# Designing a minibinder against a Sphingomonas heme oxygenase

The target is the biliverdin-producing heme oxygenase from Sphingomonas.

Target sequence: MTPRQALKAATDDVHHLLDTMLSGLTLSNPADYRRFLLIQARVVPPLERALDAFGMADHVPGWAEHRRAGLLQQDLAQLGEPMPAEVRIDPFETLGQALGAAYVLEGSRLGGRILERNVGPEMPTTFLHPKEQKAAWPALVDTIDTGLYADGLEEAKSAARQCFVAFLGVAREAGLQ

Starting binder sequence: MEYTFNEVLDIFEEEVPEEKKEIVRGYKQNPEGLTTKQALILARGFQDLDEEDIKEAIKEVKS

All structures and binding outcomes described here are computed predictions, not laboratory measurements.

## The faces of helices 1 and 3

The first variant, L40→R/F46→Y, is predicted to weaken binding. In the binder's helix 3, L40 nestles among the target's D19, G111, I114 and L115, while F46 only grazes target L110. The variant has no reliable modelled pose, but a charged arginine plausibly suits that largely nonpolar site poorly, even with D19 nearby. The starting design remains the parent sequence.

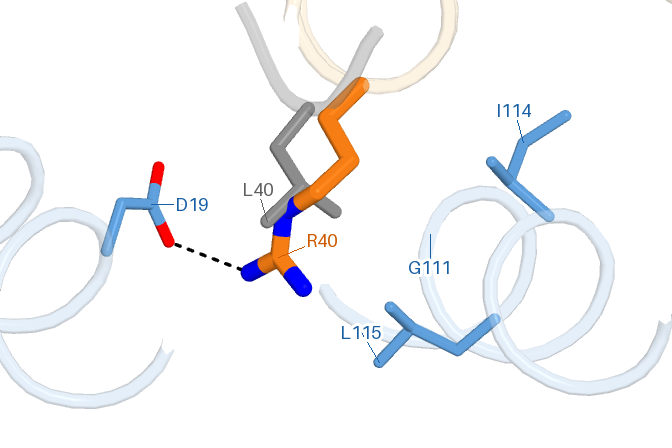
L40→R beside target D19, G111, I114 and L115, with the old side chain gray, the new one orange and target residues blue. Here and below, any dashes link polar atoms that lie close in one sampled model; the text follows the consensus of the predictions, so the two can differ.

Once F12→S/D48→N is made, the predicted interaction is severely undermined. F12, in helix 1, covers the target's L110 and I114, and loop residue D48 lies against target W137 and forms a salt bridge with R4. Serine gives up hydrophobic surface and asparagine gives up the charge. Either loss could explain why the model cannot place this variant with confidence.

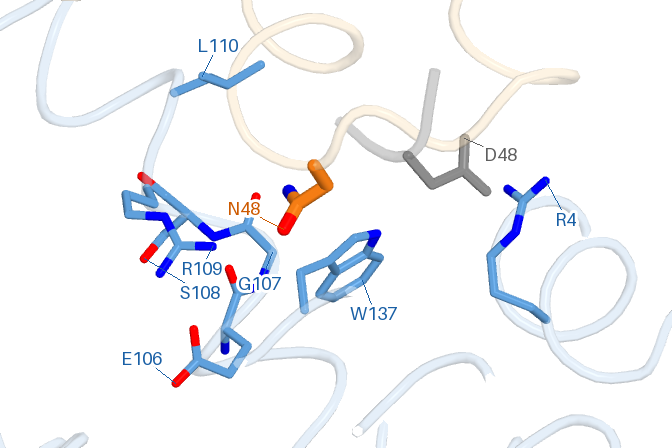
D48→N, laid onto the parent's pose, near target R4, G107, L110 and W137.

The F12→I/T36→V variant may well bind more tightly than the parent, according to the model. I12 keeps the contact with target L110 but not with I114. In helix 3, V36 gives up threonine's hydrogen bond to target N118 and only brushes S23, L115 and N118.

Elsewhere, binder E7 gains a salt bridge to target R117, K37 a hydrogen bond to T20, and Y3 closer packing with N118. Binder V8 and A39 ease away from target I114, and Q47 from G107. The gain may come from this resettling and cannot be assigned to either edit. Both enter the parent sequence.

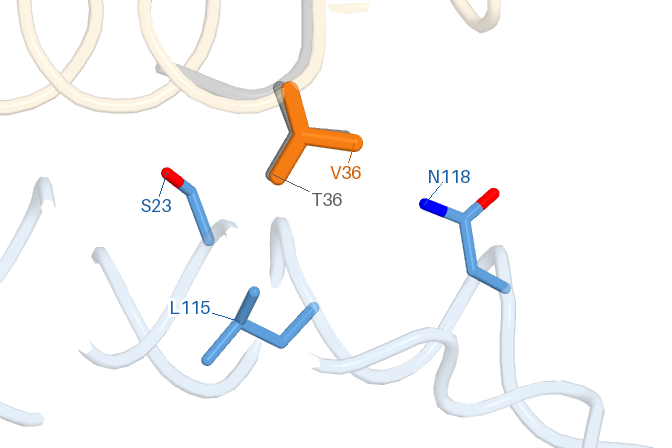
T36→V beside target S23, L115 and N118.

## The N-terminal segment and helices 3 and 4

Against the new parent, E2→A/R44→E is predicted to make a far poorer binder. E2, in the N-terminal loop, has a backbone hydrogen bond with target R117 and also bonds to N118. R44, in helix 3, rests against target H15 and pairs with D12. No dependable pose emerges, but reversing that charge would be expected to turn attraction to D12 into repulsion.

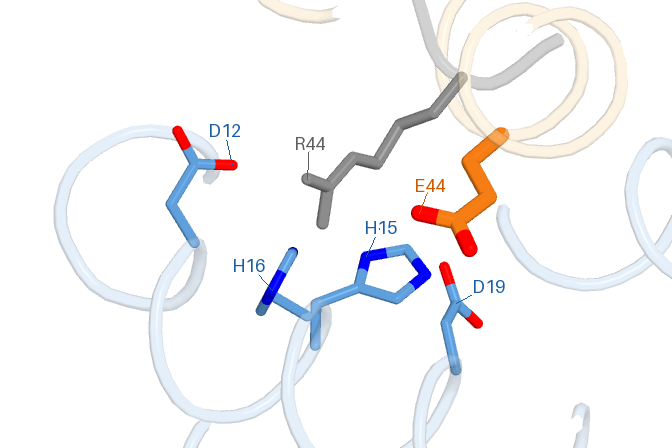
R44→E, laid onto the parent's pose, near target D12, H15, H16 and D19.

What E2→K/Q47→W does to predicted binding is weaken it sharply. Lysine brings a positive charge toward target R117, and tryptophan puts a bulky ring where Q47, in helix 3, meets target W137. Repulsion and crowding are both plausible, though the variant's placement is too uncertain to show either.

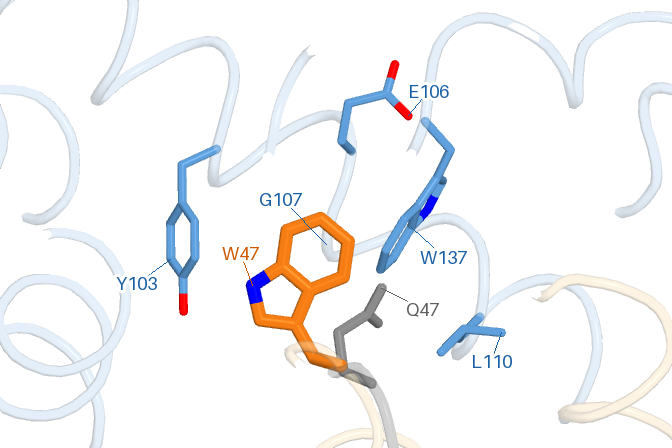
Q47→W among target Y103, E106, G107, L110 and W137.

With E7→I/I12→M, both in helix 1, the modelled interaction is weakened. I7 still touches target R117 but cannot form glutamate's salt bridge, while M12 meets L110 as isoleucine does. Binder V8 regains target I114, Q47 reaches L110 and hydrogen-bonds to the G107 backbone, and A43 loses L110. The missing ion pair is a likely cost, although methionine may contribute. The parent sequence stands.

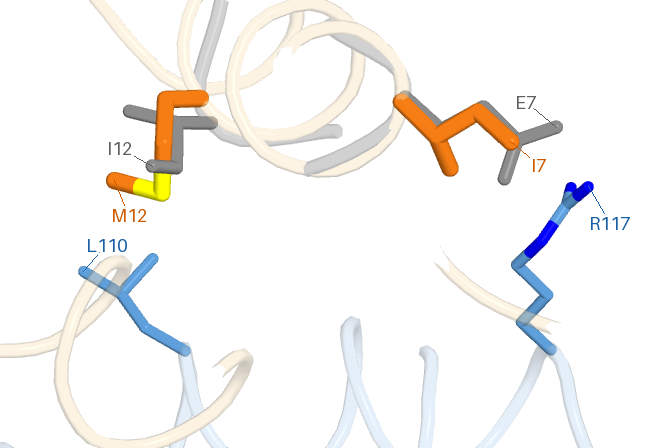
E7→I and I12→M beside target R117 and L110.

The I11→R/V36→P variant is expected to bind far less tightly than the parent, and its pose is unresolved. Binder I11 lies against the target's R113, I114 and R117, so an arginine here would sit between like charges. Proline at position 36 also removes a backbone NH and may disturb helix 3.

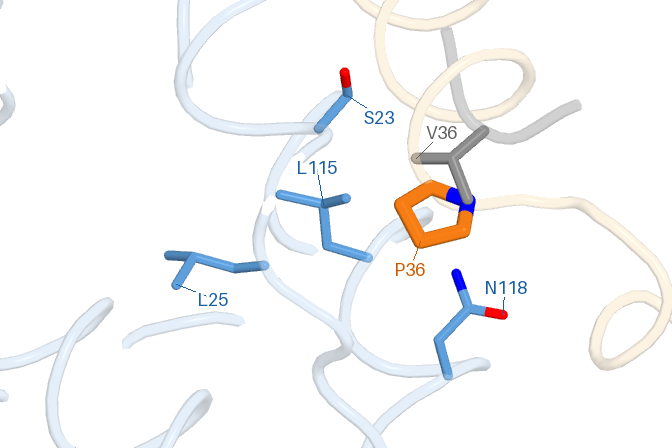
V36→P near target S23, L25, L115 and N118.

V8→A/E60→L is predicted to leave a much poorer binder, with no trustworthy pose. V8, in helix 1, has only a glancing contact with target I114, as E60, in helix 4, has with H16. Such light contacts do not explain the result; the edits may instead affect the binder's own fold.

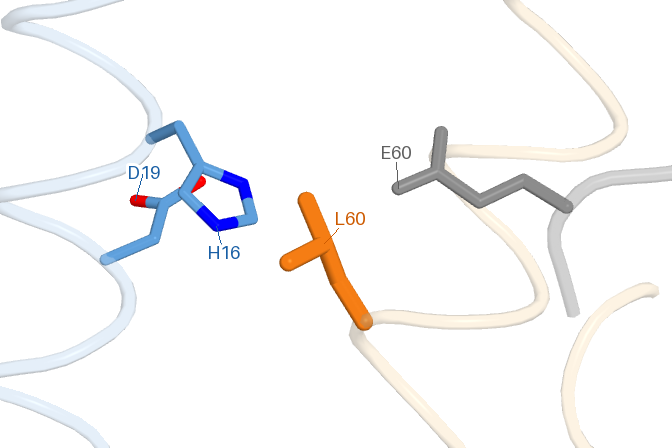
E60→L, laid onto the parent's pose, near target H16 and D19.

## Along helices 3 and 1

The predicted effect of L40→N/D48→F is to weaken binding greatly, and the model settles on no clear complex. Asparagine puts a polar amide into leucine's site beside target I114 and L115. Phenylalanine can make neither D48's salt bridge to target R4 nor its hydrogen bond to W137. Together with the earlier edits at these positions, this suggests that 40 needs to be nonpolar and 48 acidic, though neither is tested alone.

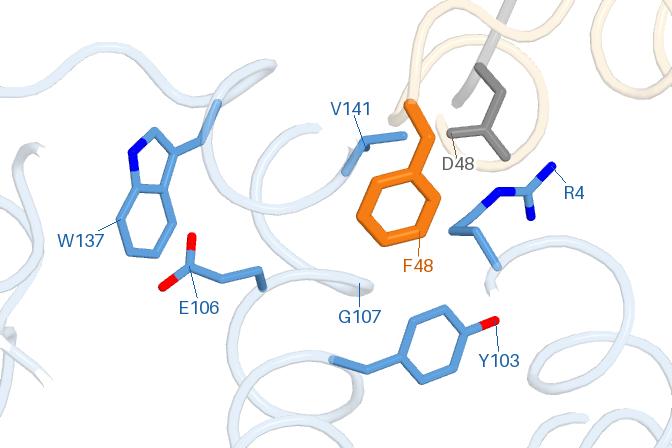
D48→F among target R4, Y103, E106, G107, W137 and V141.

Once E2→S/A39→L is made, the computed interaction is badly undermined and the pose becomes uncertain. Serine may be too short to reach target N118 as E2 does. A39, in helix 3, just skims target I114 and may have no room to grow. Every replacement of E2 has fared poorly, but always alongside another suspect edit.

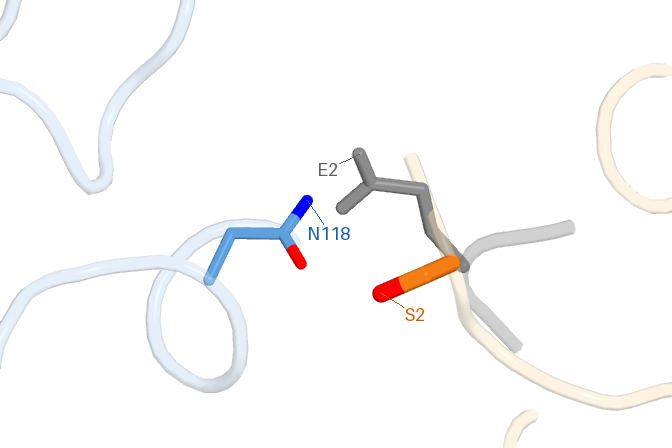
E2→S beside target N118.

In the model, the E7→W/E14→I variant may well bind far more weakly than the parent. These helix 1 glutamates form salt bridges with target R117 and R113, respectively, and neither hydrophobic replacement can do so. The new contacts cannot be trusted, but the result agrees with the E7→I variant in suggesting that these arginines favor acidic partners.

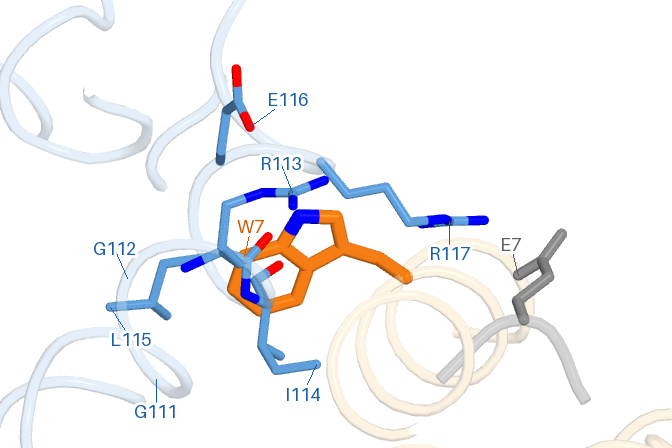
E7→W, laid onto the parent's pose, near target R113, I114 and R117.

Against the parent, A39→F/Q47→L is predicted to give a far poorer binder, without a credible docked structure. Phenylalanine, like leucine before it, adds bulk to the binder near target I114. L47 replaces the polar amide beside target W137 with a branched hydrocarbon. Extra hydrophobic surface presumably helps only where it fits.

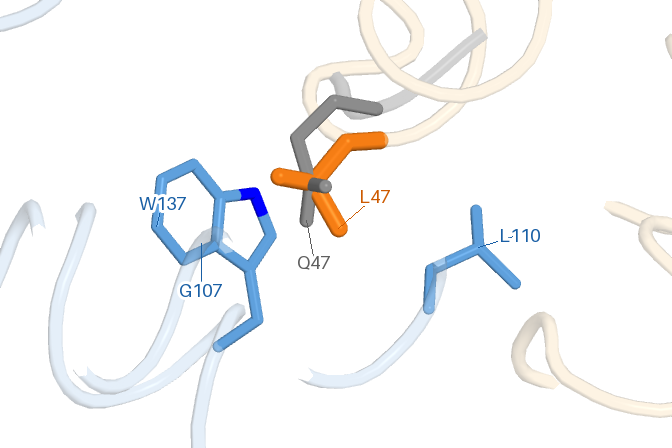
Q47→L beside target G107, L110 and W137.

What A43→L/D53→N does to binding, in the prediction, is weaken it greatly. A43, in helix 3, fits against the target's L110 and I114, where leucine could push the surfaces apart. D53, in helix 4, touches target K8 and forms a salt bridge with R4 that neutral asparagine cannot. With no firm pose, the two explanations cannot be separated, and the parent sequence is unchanged.

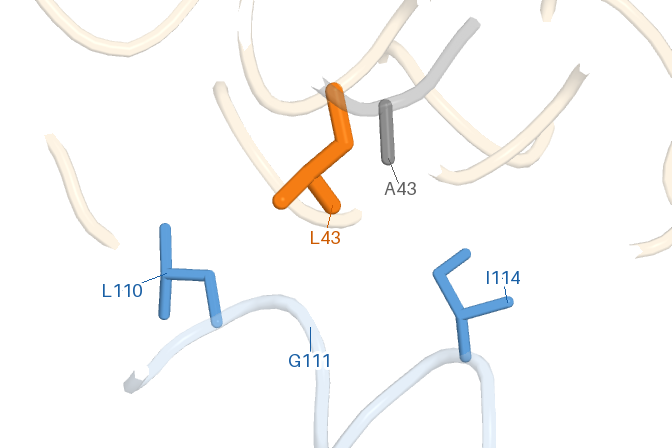
A43→L beside target L110, G111 and I114.

## The rim of the interface and the loops

With K37→H/D53→E, the predicted interaction is strengthened. H37, in helix 3, retains lysine's hydrogen bond to target T20 and now lies against D19. The longer E53 keeps the salt bridge to target R4 and adds one to K8. Either change could account for the gain, and both are carried into the parent sequence.

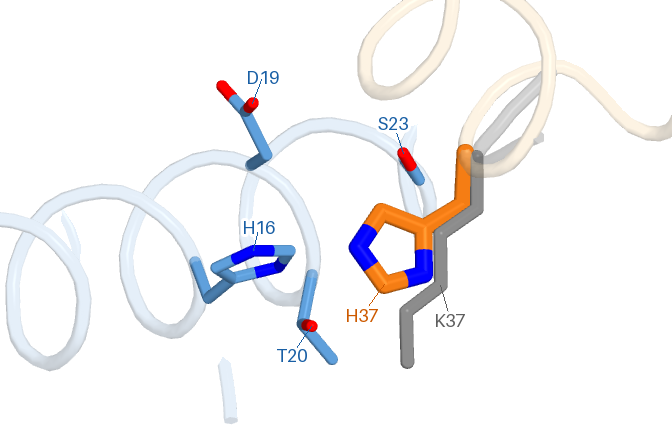
K37→H beside target H16, D19, T20 and S23.

The P17→E/E53→D variant is expected to bind much less tightly than this parent. Loop residue P17 has no lasting contact with the target, whereas E17 touches target P138. D53 holds target R4 but loses K8, and binder R44 now sits close to that lysine's like charge. These changes could cost binding, as could the loss of proline's stiffness in the loop. Neither edit is kept.

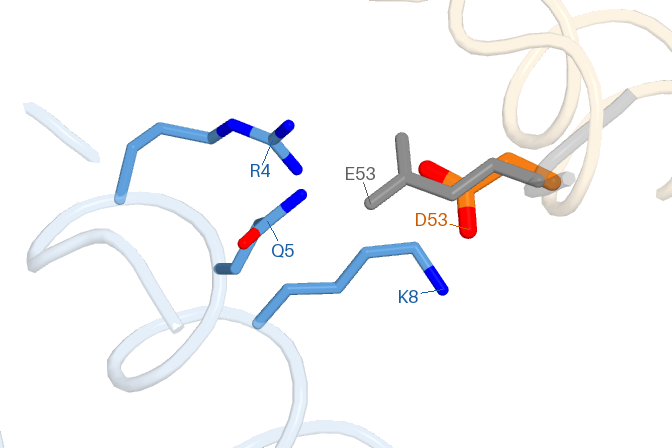
E53→D near target R4, Q5 and K8.

Against the same parent, P31→G/E53→D is predicted to make a better binder. Loop position 31 has no persistent target contact as either proline or glycine, and D53 again keeps R4 while losing K8, so the contacts do not explain the gain. Because E53→D appears in both this variant and the previous one, the contrast points to the accompanying loop edits and suggests that the K8 salt bridge is dispensable. Both edits are kept.

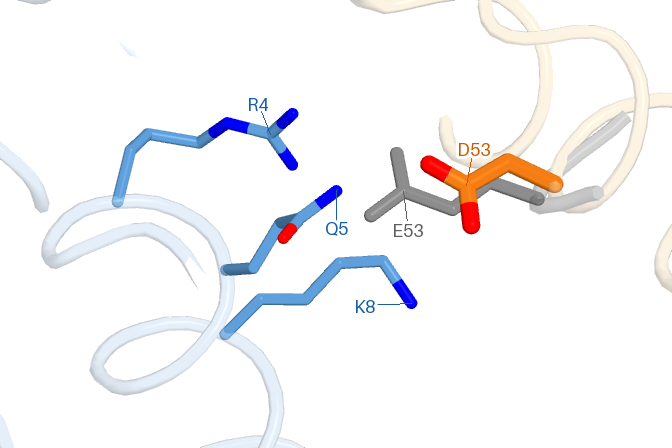
E53→D alongside target R4, Q5 and K8.

This variant is the best overall, with a confidently modelled interface and far better predicted binding than the starting design. It carries F12→I/P31→G/T36→V/K37→H, with position 53 back at its original aspartate.

Final binder sequence: MEYTFNEVLDIIEEEVPEEKKEIVRGYKQNGEGLTVHQALILARGFQDLDEEDIKEAIKEVKS

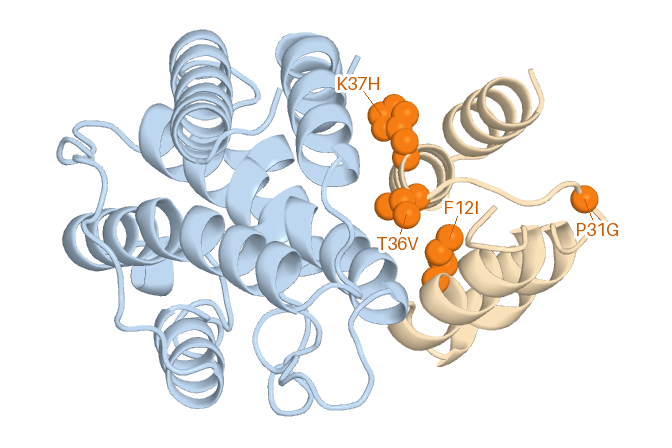
The final complex, with the target pale blue, the binder pale orange and the side chains that differ from the start shown as orange spheres.

## What the target wants from a binder

The predictions favor a closely fitted nonpolar center over the target's L110, G111, I114 and L115, supplied by binder I11, I12, L40 and A43. They favor hydrophobic side chains at 11, 12 and 40, and alanine at 39 and 43.

Around this center, they favor complementary charges. Binder E7 pairs with target R117, E14 and E15 with R113, and R44 with D12. D48 and an acid at 53, either aspartate or glutamate, meet target R4. At the edges, binder E2 and Y3 hydrogen-bond to the target's I114–N118 stretch, H37 rests against D19 and T20, and Q47 and D48 contact W137.

The changes to avoid, on these predictions, are neutralizing or reversing the paired charges, putting polar side chains into the center, and adding bulk at 39, 43 or 47. Residues with little or no target contact also call for care. Since every variant combines edits, each preference at a single position remains an inference.